Engineer: The target is a metal-binding protein from Rhodobacterales.

Target sequence: MTHRIVVCSTCEGTDGKGFAARLRVALSERRMEFTVQDHDCMSNCARPLSVAFSAPGKATYLFGDIDPAGDLEDTLAFAALYAECADGWIEDARPAGRLRQCLIGRVPG

Starting minibinder: SLKKLIELIKKDEKAYKDFIENNTKDAKGFLGDDSPESYERMREIAKSMSREQFIKNFEAALQ

Computed backbone of the complex, before any changes:
Amino acid sequence: MTHRIVVCSTCEGTDGKGFAARLRVALSERRMEFTVQDHDCMSNCARPLSVAFSAPGKATYLFGDIDPAGDLEDTLAFAALYAECADGWIEDARPAGRLRQCLIGRVPG
Amino acid sequence: SLKKLIELIKKDEKAYKDFIENNTKDAKGFLGDDSPESYERMREIAKSMSREQFIKNFEAALQ
């Protein structure tokens, strides 16, 4: 089953669609099996840019304050940790750099 | 499960507040350290988001 990244595409003041496009390219280049989905958060973004990670049987992560210009590599680093973690419950996200500071919440699978 | 959590917090503000508090306490494993500054940042982020905003963002992850 495919891992998913959901990017809020309607947050004013942030380039969610551009971030999603760059994520798709970078994930493909690394041969990581993630589906990147743009989602209309109905312009209800408190901490743009919002990005969520999910997969069947794994924990779900919601991040905010993602910087589309600066956080691509840290998002990819988190994606690698998430893919390698069987239940998605990551015990040390220091390799994901600034995403450590962006977690809004996570829920066990 | 995420689906059951969303249904619960839609109906019960106390359940939402309990989730937020438990999520903050669980962050130690994620952060990789025990920094008071990192915990305070997580609390501030949680306070800046309404229950409705949490629900809509997590519902997007269910797709």
């Amino acid at each position: 089953m495919t891992h998913r990244i959901v990017v809020c595409s309607t947050c004013e003041g942030t380039d969610g669609k551009g971030f999603a496009a760059r994520l798709r390219v970078a994930l493909s280049e690394r041969r990581m099996e993630f589906t990147v989905q743009d989602h209309d958060c109905m312009s209800n973004c408190a901490r743009p840019l919002s990005v969520a990670f999910s997969a069947p049987g794994k924990a779900t992560y919601l991040f905010g304050d993602i910087d589309p210009a600066g956080d691509l590599e840290d998002t990819l680093a988190f994606a690698a940790l998430y893919a390698e973690c069987a239940d998605g419950w990551i015990e040390d996200a220091r390799p994901a750099g600034r995403l450590r500071q962006c977690l809004i919440g996570r829920v066990p699978g | 499960s995420l689906k059951k959590l969303i249904e619960l917090i839609k109906k019960d503000e106390k359940a939402y507040k309990d989730f937020i508090e438990n999520n903050t306490k669980d962050a130690k494993g994620f952060l990789g350290d025990d920094s008071p500054e990192s915990y305070e940042r997580m609390r501030e982020i949680a306070k800046s988001m309404s229950r409705e905003q949490f629900i809509k963002n997590f519902e997007a992850a269910l797709q």

Analyst: All structures and outcomes here are predictions, with no binding measurements behind them.

Engineer: The first round makes Q53E, F54Y and A60V in the binder's fourth helix. How does it fare?

Analyst: It scores about level with the start, which remains the working design. Valine adds the target's V6 to the existing contact with H39, while glutamate keeps target A46 but loses N44. Tyrosine rests on target I104 as phenylalanine does. These differences may cancel, or each may matter little.

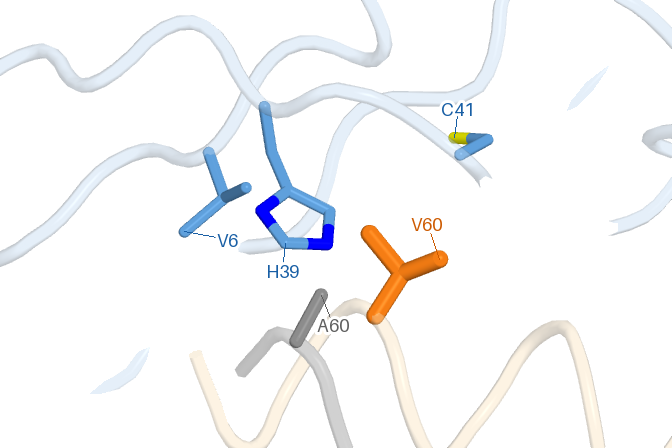
A60V near target V6, H39 and C41, with the old side chain gray, the new one orange and target residues blue. These views use one predicted model apiece and draw its polar contacts as dashes; a bond that most other predictions lack is treated as absent in the text.

Engineer: What about K3R, in the first helix?

Analyst: The result is essentially unchanged, so lysine stays. Neither side chain holds a lasting contact with the target, and both are positive, which probably explains the indifference.

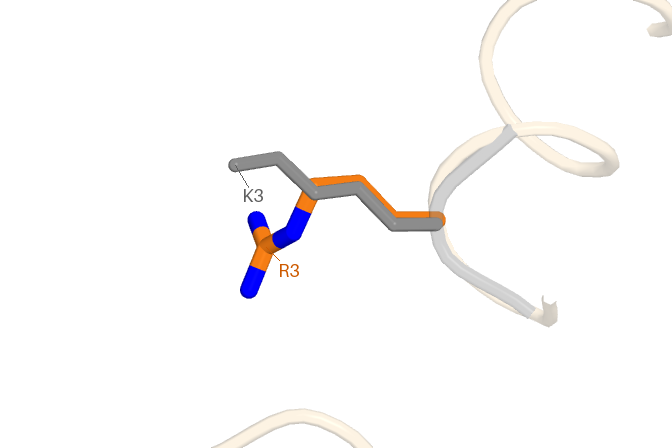
K3R, with no target residue near enough to draw.

Engineer: Next come D26E in the second helix, D33E in the following loop and S38E in the third helix.

Analyst: Together they score above the working design and are carried forward. Serine 38 only grazes the target, whereas glutamate forms a salt bridge with its R100 and lies against Q101. Binder position 33 switches its salt bridge from target R100 to R94, and position 26 stays peripheral. Longer acidic side chains may reach these arginines more easily, but no single replacement can take the credit.

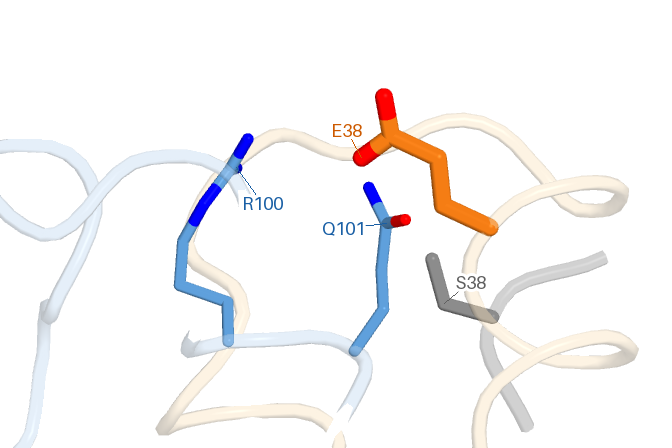
S38E beside target R100 and Q101.

Engineer: And I45L, in the third helix?

Analyst: It roughly ties, and isoleucine is retained. Leucine keeps the contacts with target R47, D65 and C102 and adds I104, with no evident benefit from the addition.

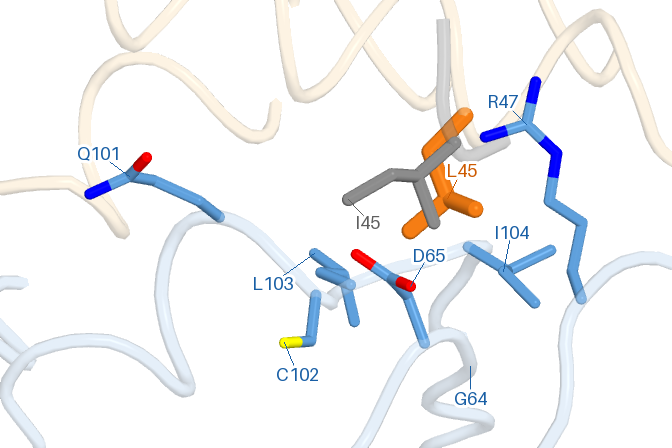
I45L among target residues including R47, D65, C102 and I104.

Engineer: What does F19I do in the second helix?

Analyst: It scores below the working design and is dropped. Phenylalanine leans on target V107, while isoleucine finds no consistent partner. The shorter, branched side chain probably cannot span the gap to that hydrophobic spot.

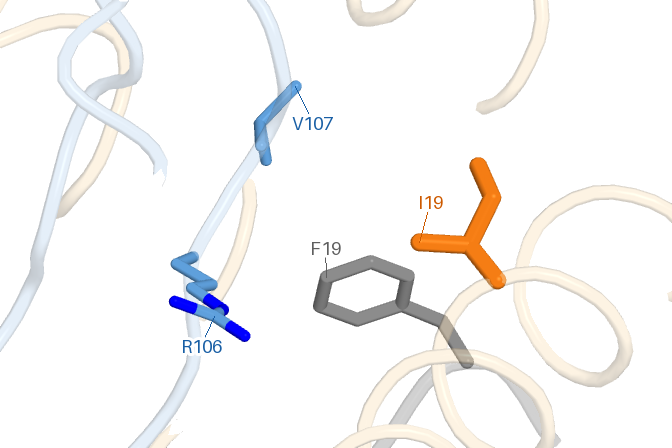
F19I near target R106 and V107.

Engineer: How about L5V, in the first helix?

Analyst: This one scores above and becomes the working design. Leucine by now only brushes target V107, but valine settles against it. Elsewhere, binder G32 and Q53 gain hydrogen bonds to target R94 and N44, and binder E33 moves its salt bridge back to R100. The smaller side chain may let the binder seat more closely.

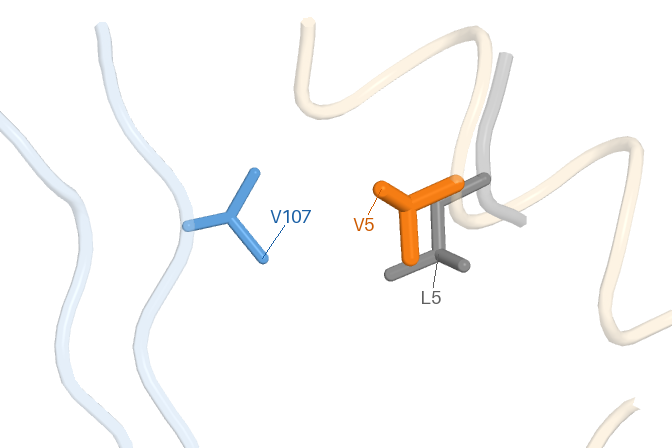
L5V next to target V107.

Engineer: Now take F30M in the second helix with A60S in the fourth.

Analyst: The pair scores far below the working design, and neither is kept. Binder F30 occupies a largely hydrophobic pocket. Methionine still meets target A93, L103 and R106, but loses I90, R100 and the aromatic Y61, F63 and F78. Serine 60 preserves alanine's contacts, so the missing ring is the likelier cause, though this round does not isolate it.

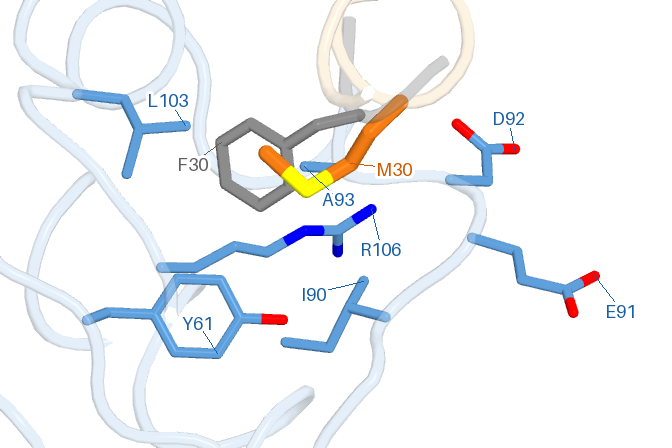
F30M with target residues including Y61, I90, A93 and L103.

Engineer: What happens with V5L, I45L and, in the fourth helix, E52K?

Analyst: That combination scores below, so it is set aside. Leucine 5 loosens the contact with target V107, leucine 45 adds target G64 and I104, and position 52 has no regular partner with either charge. Undoing the earlier gain from valine is a plausible cause, although the charge reversal could contribute.

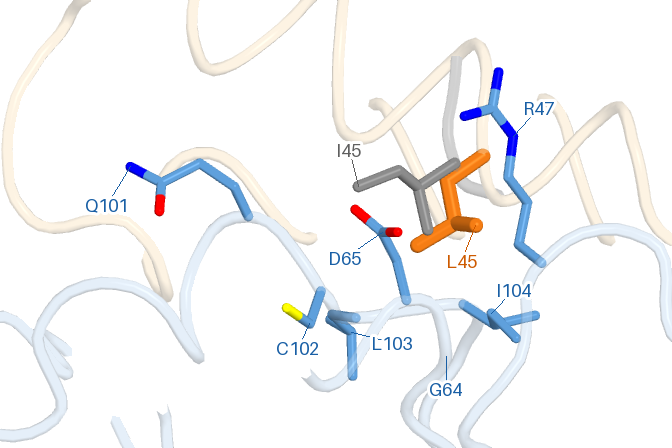
I45L with target residues including R47, G64, D65 and I104.

Engineer: And M42I, in the binder's third helix?

Analyst: Isoleucine scores below methionine, which stays. The methionine lies across target Q101 and L103, whereas isoleucine only skims R100 and L103. Nearby, binder I45 loses target D65 and C102. A long, flexible side chain seems to suit this surface better than one branched near the backbone.

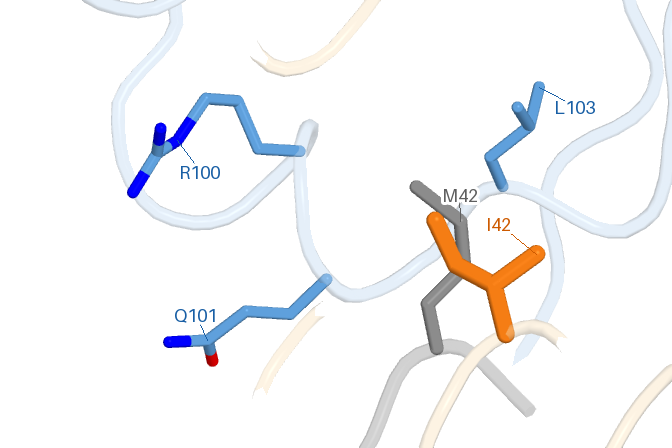
Binder M42I near target R100, Q101 and L103.

Engineer: Suppose G29S, in the second helix, comes with M42S.

Analyst: The design then scores far below the working one and is discarded. Glycine 29 sits at the fringe of target E91 and D92, and serine there gains a hydrogen bond to R106. Serine 42, however, gives up the packing against target Q101 and L103. That echoes the isoleucine result, though either replacement could share in the loss.

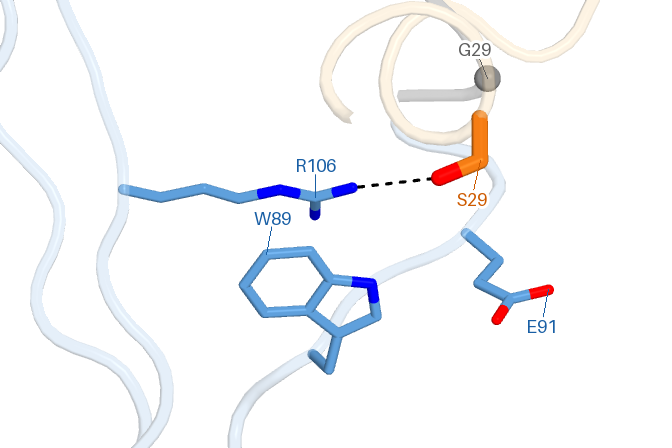
G29S beside target W89, E91 and R106.

Engineer: What about G29K together with E38A?

Analyst: They score above the working design, and both are adopted. Alanine trades the salt bridge with target R100 for contact with Q101, so that bridge appears dispensable. Lysine, like glycine, makes only glancing contact with target E91 and D92, although its charge may complement them. Both new residues also generally favor helices, but the contacts alone do not explain the gain.

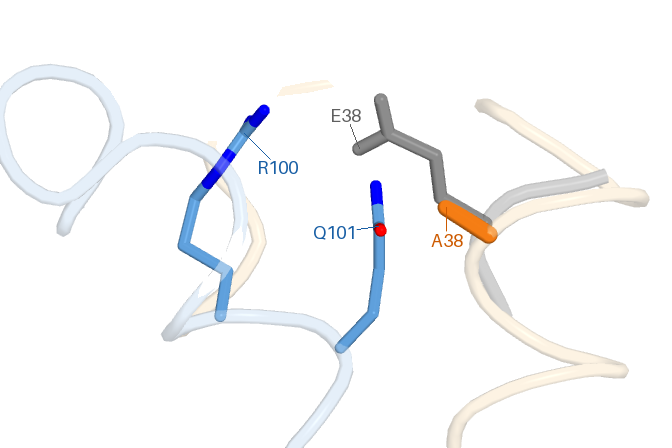
E38A next to target R100 and Q101.

Engineer: How does L2Q do, near the start of the first helix?

Analyst: Glutamine scores above leucine and joins the working design. Leucine simply rests against target T60 and V107. Glutamine hydrogen-bonds to T60 and to the target backbone at K58, V107 and P108, while lying along V107, P108 and G109. Its amide can both donate and accept hydrogen bonds, which probably suits this exposed backbone.

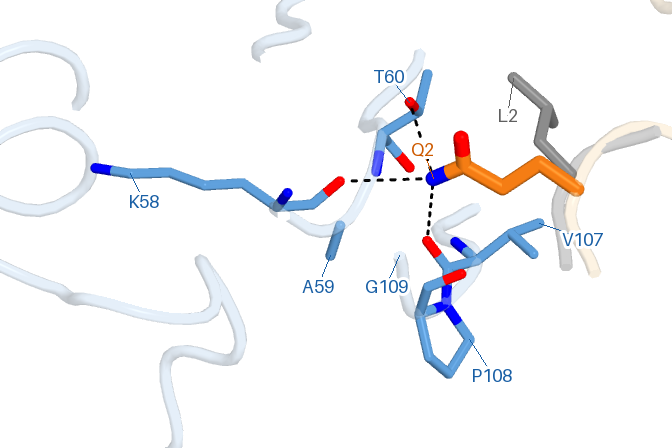
L2Q among target K58, A59, T60, V107, P108 and G109.

Engineer: What comes of F30W?

Analyst: It scores below, leaving phenylalanine in place. Tryptophan retains most of the pocket contacts and adds a hydrogen bond to the backbone of target R100, but loses R106. Binder G32 also loses its bond to target R94, and binder R41 its salt bridge to D65. The larger ring may nudge its surroundings out of position.

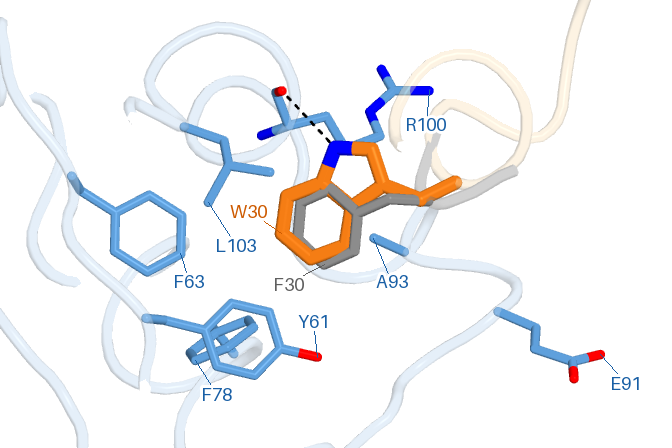
F30W with target residues including Y61, F63, F78 and R100.

Engineer: Next are L31Y in the second helix, F58T in the fourth and Q63E at the binder's tail.

Analyst: This round scores far below the working design, and nothing carries over. Phenylalanine 58 sits against target T60 and V107, while threonine hardly reaches L62 and V107. Tyrosine 31 keeps leucine's contacts with target R100, and position 63 exchanges a backbone hydrogen bond to target R4 for a bond to H39. Losing the ring at 58 is a reasonable suspect, but the effects are not separated.

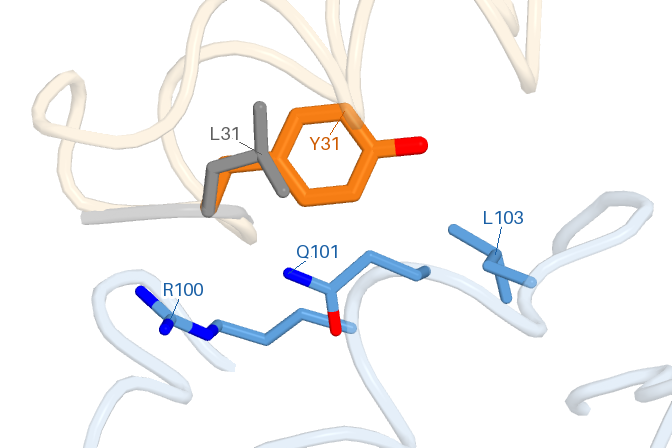
L31Y near target R100, Q101 and L103.

Engineer: And Q2L, E26T and I45L together?

Analyst: They score far below, so the working design stands. Leucine 2 forfeits glutamine's hydrogen bonds. Binder E26 by now lies on target W89 and forms a salt bridge with R106, whereas threonine offers only a backbone hydrogen bond to R106. Leucine 45 again adds target G64 and I104. Since it is neutral alone in an earlier design, the lost polar contacts seem the likelier cause.

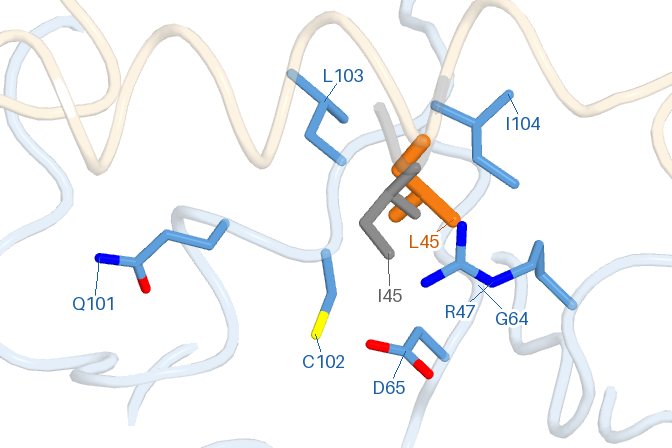
I45L beside target residues including R47, G64, C102 and I104.

Engineer: How does I45Y compare?

Analyst: Tyrosine scores far below isoleucine and is rejected. It hydrogen-bonds to the backbone of target R47 and gains G64 and I104, but loses C102. Meanwhile, binder R41 loses its salt bridge to target D65, and binder M42 parts from Q101. Given that leucine is tolerated, the bulky ring probably disturbs how the third helix sits.

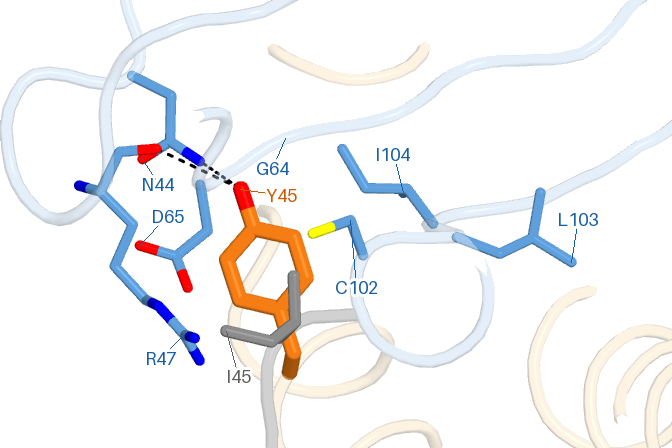
I45Y among target residues including R47, G64, D65 and I104.

Engineer: What about A46V, in that same binder helix?

Analyst: It scores below the working design, so alanine remains. Both residues touch target I104, but with valine, binder M42 loses target Q101 and L103. The extra bulk may act as a wedge, and valine is also less comfortable in a helix.

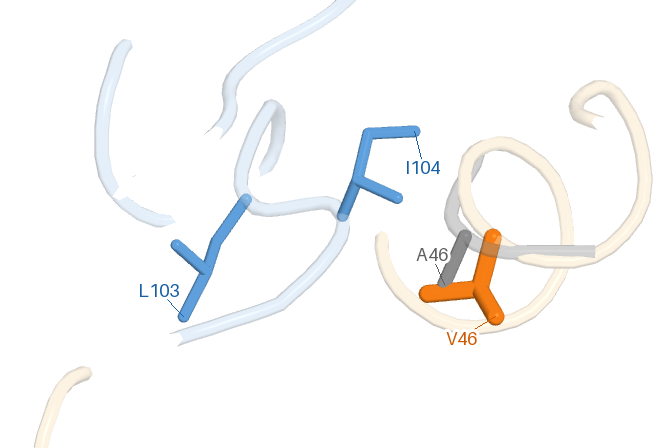
Binder A46V next to target L103 and I104.

Engineer: And F30L with S48L, the latter in the third helix?

Analyst: These score far below the working design and are not kept. Leucine 30 touches target E91, A93 and R106, but loses the pocket's aromatic residues and the backbone hydrogen bond with A93. Position 48 meets target R47 either way. As with methionine, the evidence points toward an underfilled pocket without isolating it.

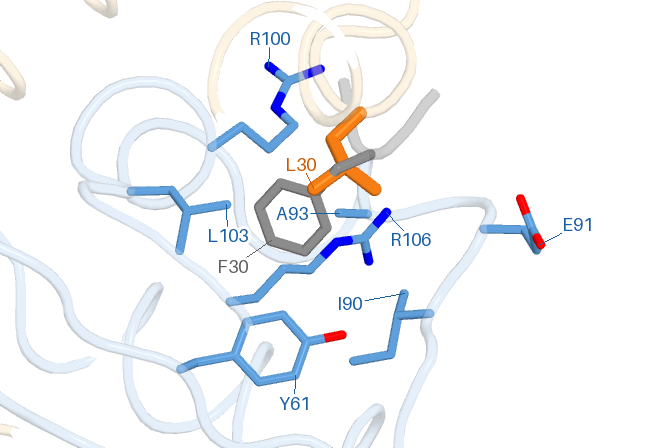
F30L with target residues including Y61, E91, A93 and R106.

Engineer: Which design is best overall?

Analyst: The one reached with L2Q, which scores far above the start and has a confidently predicted interface. Relative to the start, it carries L2Q, L5V, D26E, G29K, D33E and S38A.

Final sequence: SQKKVIELIKKDEKAYKDFIENNTKEAKKFLGEDSPEAYERMREIAKSMSREQFIKNFEAALQ

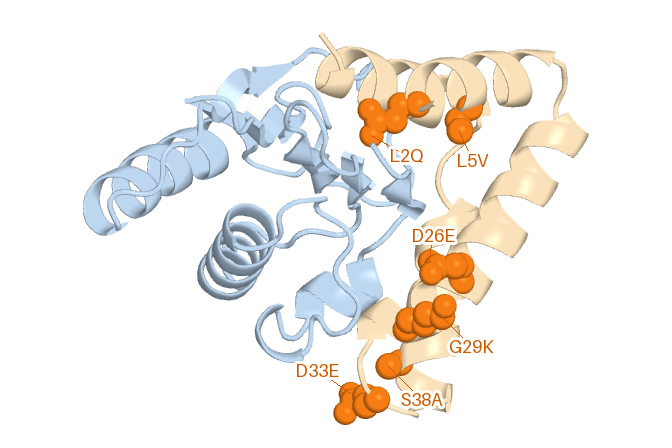
The final complex, with the target pale blue, the binder pale orange and side chains that differ from the start as orange spheres.

Engineer: So what does this target want from a binder?

Analyst: The predictions favor phenylalanine at binder position 30, in the pocket lined by target Y61, F63 and F78. Around target V107, they favor valine at 5, phenylalanine at 19 and probably phenylalanine at 58, with glutamine at 2 bonding to the neighboring target backbone. Along target Q101 to I104, they prefer flexible methionine at 42, isoleucine or leucine at 45 and small alanine at 46.

Glutamates at 26 and 33 pair with target R106 and R100 in the final model, though their support, like that for lysine 29 and alanine 38, comes only from combined replacements. The predictions disfavor exchanging the phenylalanines at 19, 30 or 58 for smaller residues, shortening position 42, or adding bulk at 30, 45 or 46, where a new contact can come at the expense of established ones nearby.